Q: How does a binder grip a patch of mostly beta strand where charged and greasy side chains lie side by side? The target is a DUF2969 domain-containing protein from Lactobacillaceae, and the binder is a nanobody, numbered sequentially rather than by an antibody scheme.

Target: MARREKNVEIFEEEKMVNGNIVLELKTEKNELGSVRQDGNRFVVLLPNGETFKASSQKEAINILIRDYHLHRVN

Starting nanobody: QLQLVESGGGLVQAGGSLRLSCTASGRSNAMGWFRQGPGKEREFVARISVIFGLTYYADSVKGRFTISRDNAKNTLYLQMNSLKSEDTAVYYCAASGDAKLDRESQSISWGKGTRVTVSS

Predicted starting complex, target first:
Amino acid sequence: MARREKNVEIFEEEKMVNGNIVLELKTEKNELGSVRQDGNRFVVLLPNGETFKASSQKEAINILIRDYHLHRVN
Amino acid sequence: QLQLVESGGGLVQAGGSLRLSCTASGRSNAMGWFRQGPGKEREFVARISVIFGLTYYADSVKGRFTISRDNAKNTLYLQMNSLKSEDTAVYYCAASGDAKLDRESQSISWGKGTRVTVSS
Repeated sequence: MARREKNVEIFEEEKMVNGNIVLELKTEKNELGSVRQDGNRFVVLLPNGETFKASSQKEAINILIRDYHLHRVN
Repeated sequence: QLQLVESGGGLVQAGGSLRLSCTASGRSNAMGWFRQGPGKEREFVARISVIFGLTYYADSVKGRFTISRDNAKNTLYLQMNSLKSEDTAVYYCAASGDAKLDRESQSISWGKGTRVTVSS
């Protein structure tokens, strides 16, 4: 599944990682990170290894997209 | 053993609408619809992931069909609008413990199918 953000196509893909279904976000060139469900919360994993908890899937995805744009140089 | 029971098939005129339902007896990670028309191989129609709600559609049904799921009832739906004669088929509910309903899925559970006939 794909979405467009500021002329960049972002792909969403689910896969099984260590027994958990994980949502990965990426572009053609870069990975943005991943999201997994943890009870009623979502755990966001950034490319640098940092994790955050979000209360919704939408919030979790927004964390990844915002982090990507903040670290995008030129 | 995952059990899938479809309902909602029937005879409908071209341009009409029909909603298919599928109730599952247990948990899965992906659910979807396939169909087999007369003299054709079974083909993918739509799928939805259970945790994240991602949807995927065959090009032939995009904009006309909508897949959805009621988590509380463990029930999968396919809303079919603007039906065409080429939509005539037996529609099968499918489920998998994998993230996808594709050839790489370890085992796909199938329903018995529900017949949809679209008359002109």

A: It has to cover the nonpolar groups without leaving charges cut off from water or a partner. All structures and binding effects here are computed, not measured. In the starting model, the nanobody's CDR2 region makes most of the contacts, with help from CDR1 and CDR3. Each variant is compared with the working design, the best one so far.

Q: What does the mutation I51T do?

A: Ile51, in CDR2, rests against the target's Ile21 and Gln37. The predicted effect is negative. The variant has no reliable pose, but threonine is smaller and more polar, so it probably covers Ile21 less well.

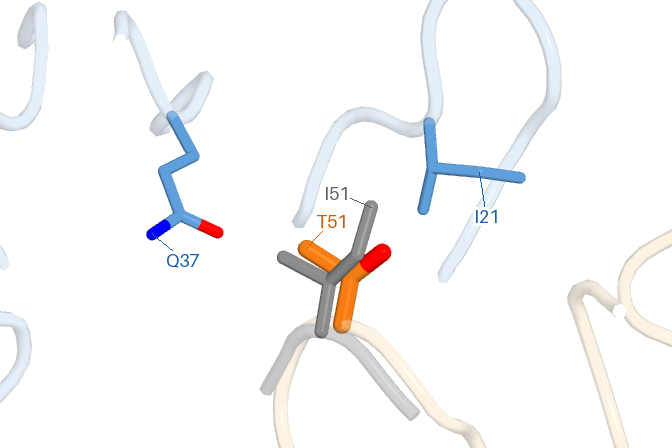
I51T beside target Ile21 and Gln37, with the old side chain in gray, the new one in orange and target residues in blue. The close-ups each come from a single predicted structure, whose polar contacts are dashed; the discussion ignores those that don't recur across predictions.

Q: And K100R?

A: Lys100, in CDR3, forms a salt bridge with target Glu13. Although the charge is preserved, the predicted effect is negative. With no dependable structure to inspect, one guess is that arginine's broad tip fits less well than lysine's compact amine.

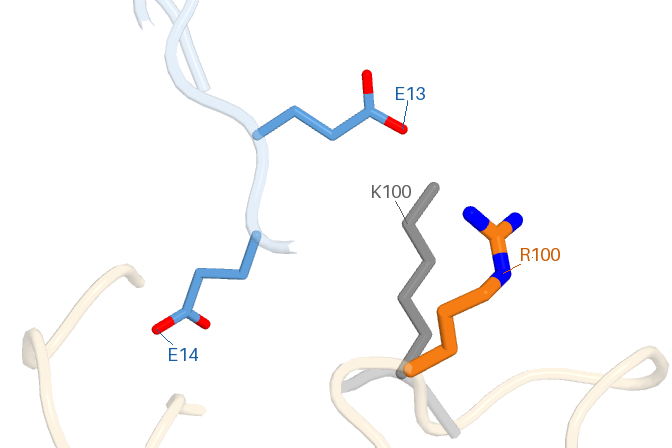
K100R with target Glu13 and Glu14.

Q: What about S49Y, T55L and Y56L together?

A: Ser49 hydrogen-bonds to target Glu14, and Thr55 grazes target Met1. Tyr56 lies against that methionine and hydrogen-bonds to its backbone. The predicted effect is strongly negative, and the pose is uncertain. Crowding at 49 or loss of the tyrosine's hydrogen bond could be responsible, but this variant cannot separate them.

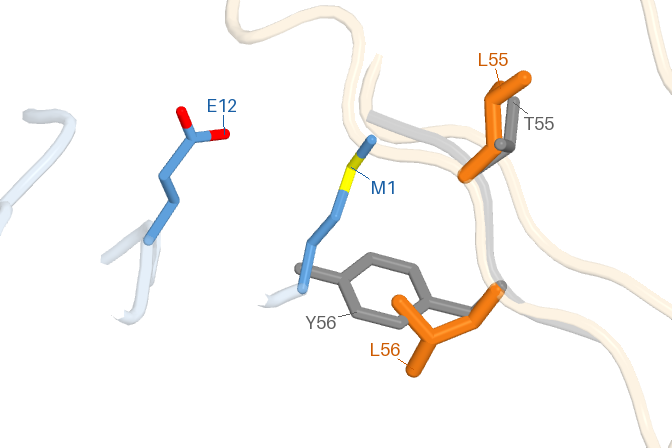
Y56L and T55L, laid onto the working design's pose, near target Met1 and Glu12.

Q: How does the combination of I51P, T55S and Y56R fare?

A: It changes the isoleucine that meets target Ile21 and Gln37, plus the pair beside target Met1. A large negative effect is predicted, with no clear placement. Proline may distort the loop, and arginine may be a poor substitute for the ring against Met1.

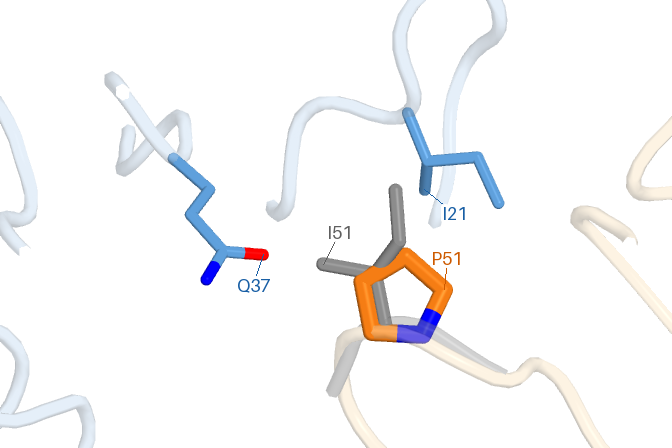
I51P with target Ile21 and Gln37.

Q: What happens with S49T?

A: Here the serine bonded to target Glu14 gains a methyl group, and the predicted effect is neutral. Thr49 keeps the hydrogen bond and also presses against Glu14, while the nanobody's Leu54 trades its contact with target Glu14 for one with Glu13. Either small hydroxyl side chain seems to serve. The working design keeps serine.

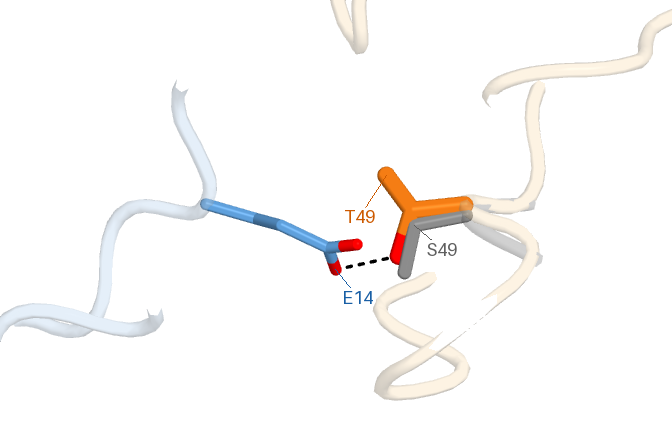
S49T with target Glu14.

Q: And Y56W, one aromatic for another?

A: Tyr56 offers target Met1 both packing and a hydrogen bond to the backbone. The predicted effect of replacing it is strongly negative. No trustworthy pose emerges, but tryptophan is bulkier and lacks the hydroxyl, so it may be unable to reproduce that arrangement.

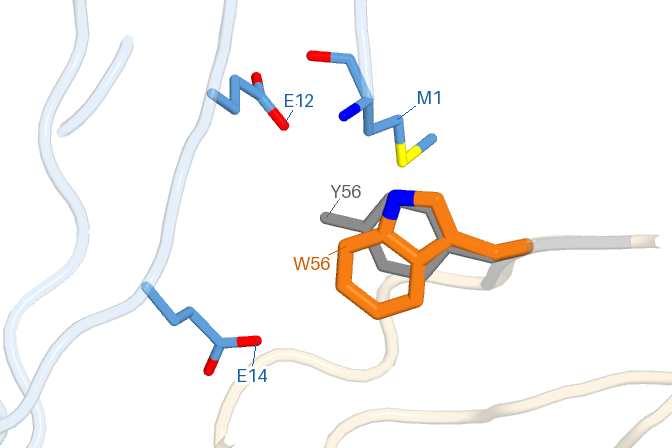
Y56W, laid onto the working design's pose, with target Met1, Glu12 and Glu14.

Q: What do N29A, L54R and K100D do as a set?

A: Asn29, in CDR1, touches target Ile21. Leu54 nestles among target Met1, Glu12, Glu14 and Leu23, and Lys100 pairs with Glu13. The set has a strongly negative predicted effect, and its contacts are unresolved. Aspartate would face a like charge, and arginine would bring a charge into the leucine's packing site, so either could contribute.

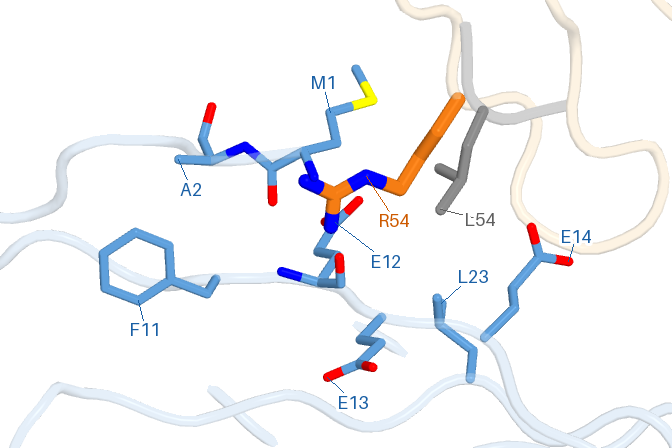
L54R, laid onto the working design's pose, among target Met1, Ala2, Phe11, Glu12, Glu13, Glu14 and Leu23.

Q: Suppose L54R and K100D come with E104A instead?

A: The nanobody's Glu104 has no stable contact with the target, while Leu54 and Lys100 both meet its acidic strand. Again the predicted effect is strongly negative, without a settled pose. Since Asn29 is intact this time, suspicion falls on the shared mutations, though neither is tested alone.

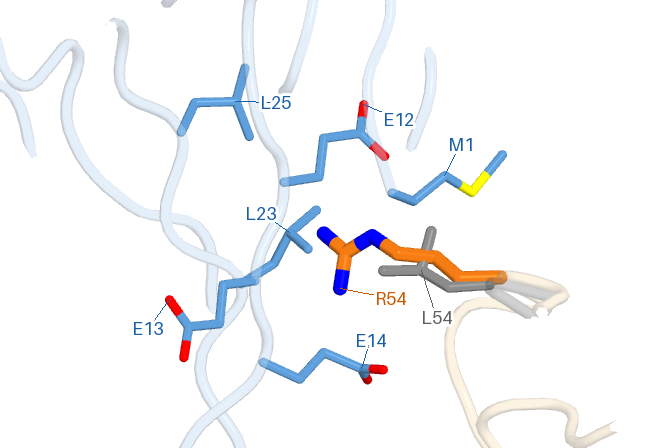
L54R, laid onto the working design's pose, among target Met1, Glu12, Glu13, Glu14, Leu23 and Leu25.

Q: What about A99R?

A: Ala99, in CDR3, sits against target Glu14. The prediction is a large negative effect. The model cannot place this variant reliably. Arginine might seem a natural partner for glutamate, but target Lys15 and Ile21 are also nearby, and they may make a poor setting for a long, positively charged side chain.

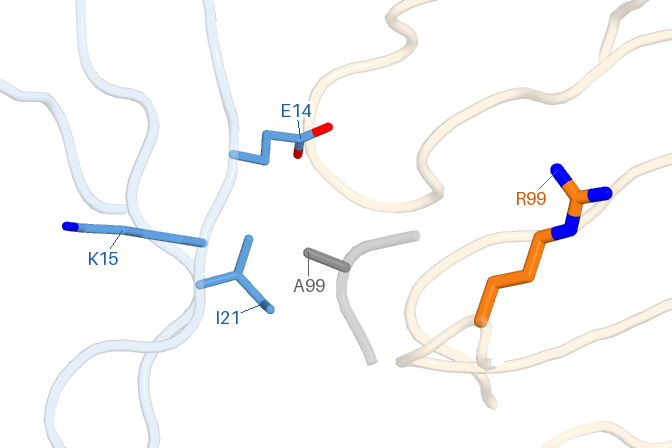
A99R, laid onto the working design's pose, with target Glu14, Lys15 and Ile21.

Q: And S28A, S49T and S96K together?

A: Of these serines, only Ser49 engages the target steadily, through Glu14. The predicted effect is strongly negative, with the binding mode left unclear. S49T alone is neutral, which points to the other mutations or to the combination. The contacts offer no explanation, though a lysine at the base of CDR3 might disturb that loop.

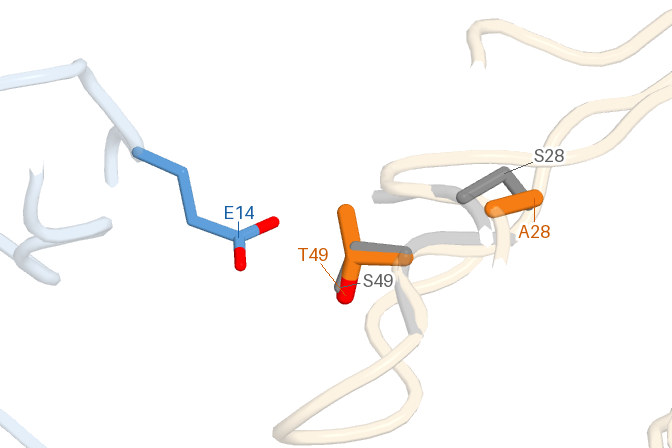
S49T and S28A, laid onto the working design's pose, with target Glu14.

Q: What does T55L do by itself?

A: Thr55 only brushes target Met1, and the prediction is essentially unchanged. Leu55 makes fuller contact with the methionine, apparently to little benefit, so threonine stays. This suggests that the earlier variant containing T55L suffers mainly from S49Y, Y56L or both.

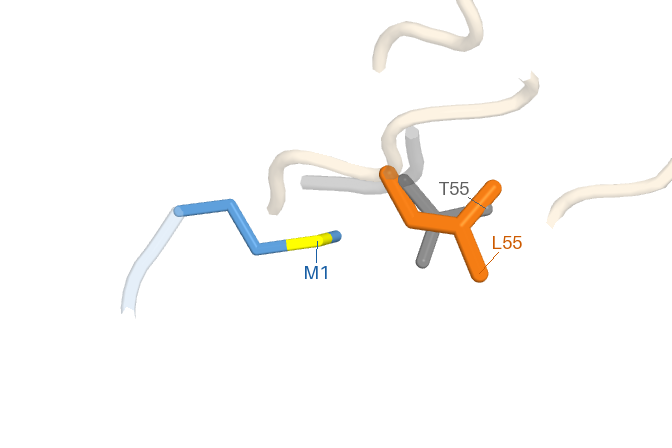
T55L with target Met1.

Q: How about I51D?

A: This returns to the isoleucine against target Ile21 and Gln37. The predicted effect is strongly negative, a larger setback than with threonine. There is no firm pose, but the trend suggests that a polar group is unwelcome beside Ile21, and a charge, which is costly to strip of water, even more so.

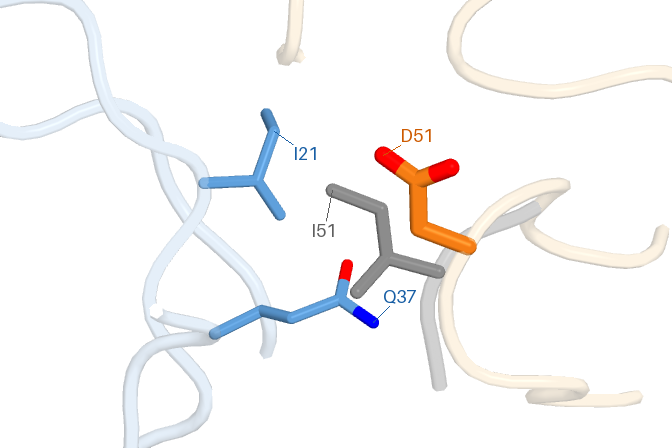
I51D, laid onto the working design's pose, with target Ile21 and Gln37.

Q: And A99L?

A: Ala99 reaches only Glu14 on the target. With leucine the predicted effect is positive, and A99L enters the working design. Leu99 keeps that contact and extends to target Lys15 and Ile21. Set beside the arginine result, this suggests room for a larger side chain if it is nonpolar and can lie along the carbon portions of its neighbors.

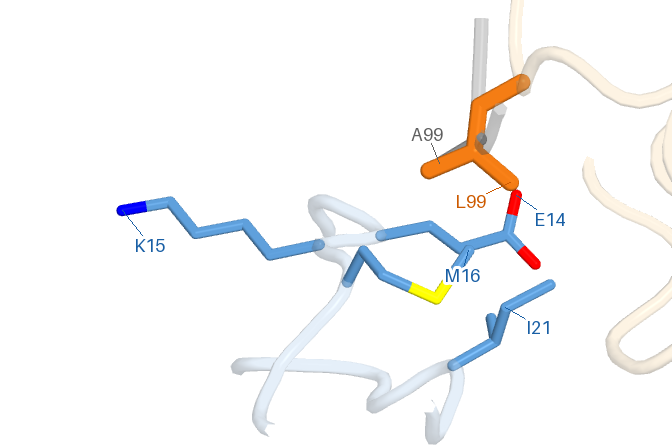
A99L with target Glu14, Lys15, Met16 and Ile21.

Q: On that background, what does F52Y do?

A: Phe52, in CDR2, sits in a pocket formed by target Glu14, Ile21, Val22, Leu23, Val35, Arg36, Phe42 and Gln57, and its backbone hydrogen-bonds to Gln57. Adding a hydroxyl has a strongly negative predicted effect. The tyrosine's position is uncertain, but the largely hydrophobic pocket probably offers that group neither space nor a partner.

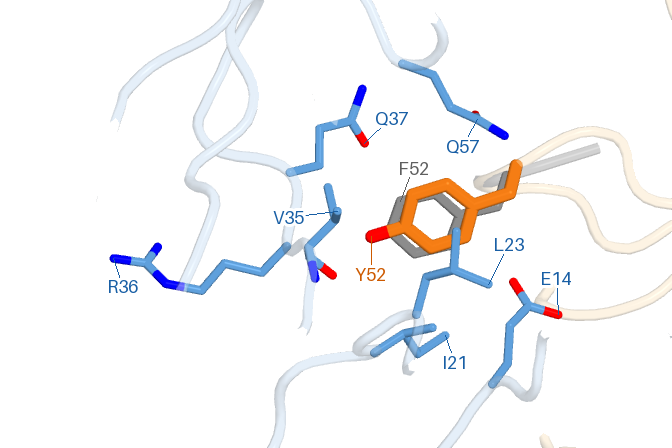
F52Y, laid onto the working design's pose, with target Glu14, Ile21, Leu23, Val35, Arg36, Gln37 and Gln57.

Q: What about S49T, I51L and S107V?

A: Ser49 bonds to target Glu14, Ile51 meets target Ile21 and Gln37, and Ser107 has no lasting contact. The predicted effect is positive, so all three are carried forward. Thr49 keeps the hydrogen bond and adds packing, Leu51 keeps the isoleucine's partners, and Val107 stays out of steady contact. Elsewhere, Leu54 picks up target Glu13 and Asn29 lets go of target Ile21. A closer fit around CDR2 is plausible, but no single mutation can take the credit.

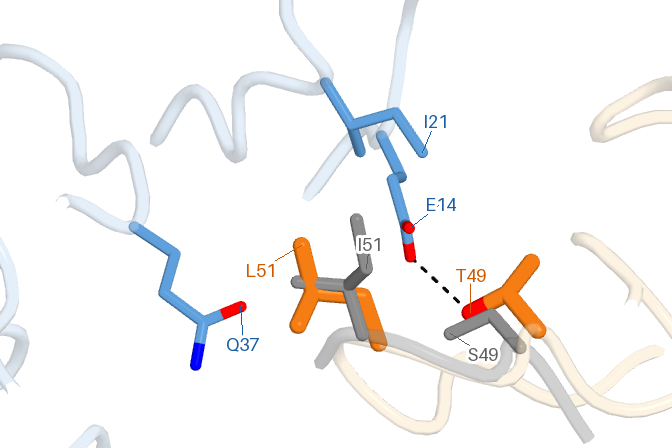
I51L and S49T with target Glu14, Ile21 and Gln37.

Q: And S28A, A30T and G97N?

A: Ser28 and Ala30 in CDR1, and Gly97 in CDR3, make no consistent contact with the target. Together the mutations have a positive predicted effect and join the working design. The new residues make no steady contact either, but the Lys100 salt bridge to target Glu13, seen at the start, is gained relative to the preceding working design. The loops may be better positioned, although direct contacts do not show why.

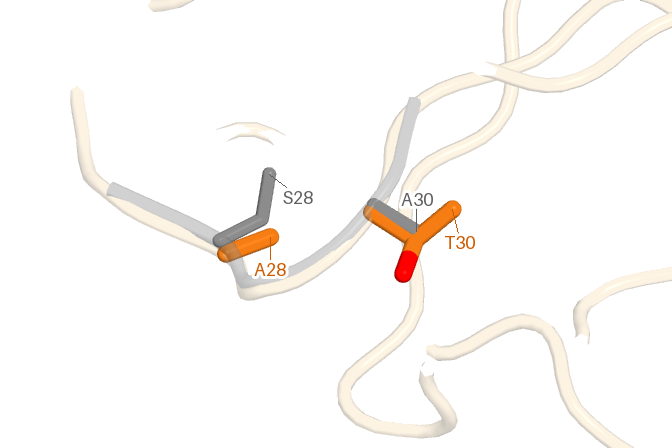
S28A and A30T, with no target residue close enough to be drawn.

Q: Which design comes out best overall?

A: That last working design, which carries S28A, A30T, S49T, I51L, G97N, A99L and S107V. Its predicted binding is far better than the starting nanobody's, and its interface is modelled with confidence.

Final nanobody: QLQLVESGGGLVQAGGSLRLSCTASGRANTMGWFRQGPGKEREFVARITVLFGLTYYADSVKGRFTISRDNAKNTLYLQMNSLKSEDTAVYYCAASNDLKLDRESQVISWGKGTRVTVSS

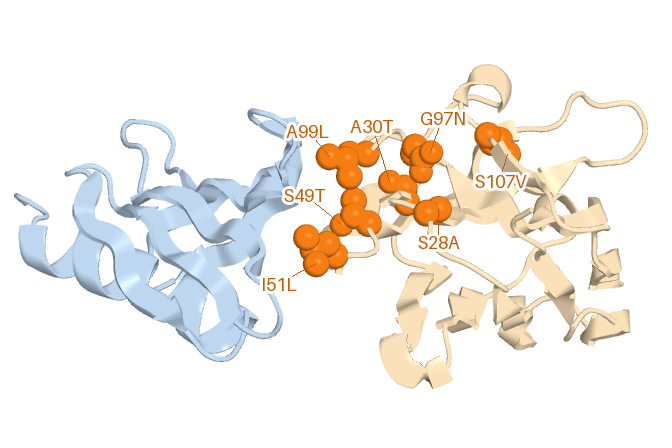
The whole final complex, with the target in pale blue, the nanobody in pale orange and side chains that differ from the start as orange spheres.

Q: So what does this target want from a binder?

A: The predictions favor a nonpolar center with well-placed polar partners. On the nanobody, that means Phe52 in the pocket, leucine or isoleucine at 51 against target Ile21, Leu54 between target Met1, Leu23 and the acidic strand, and Leu99 across target Glu14, Lys15 and Ile21. They favor a small hydroxyl side chain at 49 for target Glu14, and lysine at 100 for target Glu13. Asn29 also touches target Ile21 in the final model. Tyr56 is not among that model's steady contacts, yet every variant replacing it fares much worse, so it seems worth keeping.

The predictions disfavor polar or charged residues at 51, tyrosine at 52, and arginine at 99 or 100, as well as variants combining Arg54 with Asp100. Despite the target's run of glutamates, adding positive charge never improves predicted binding in these variants, whereas extending nonpolar contact at 99 does.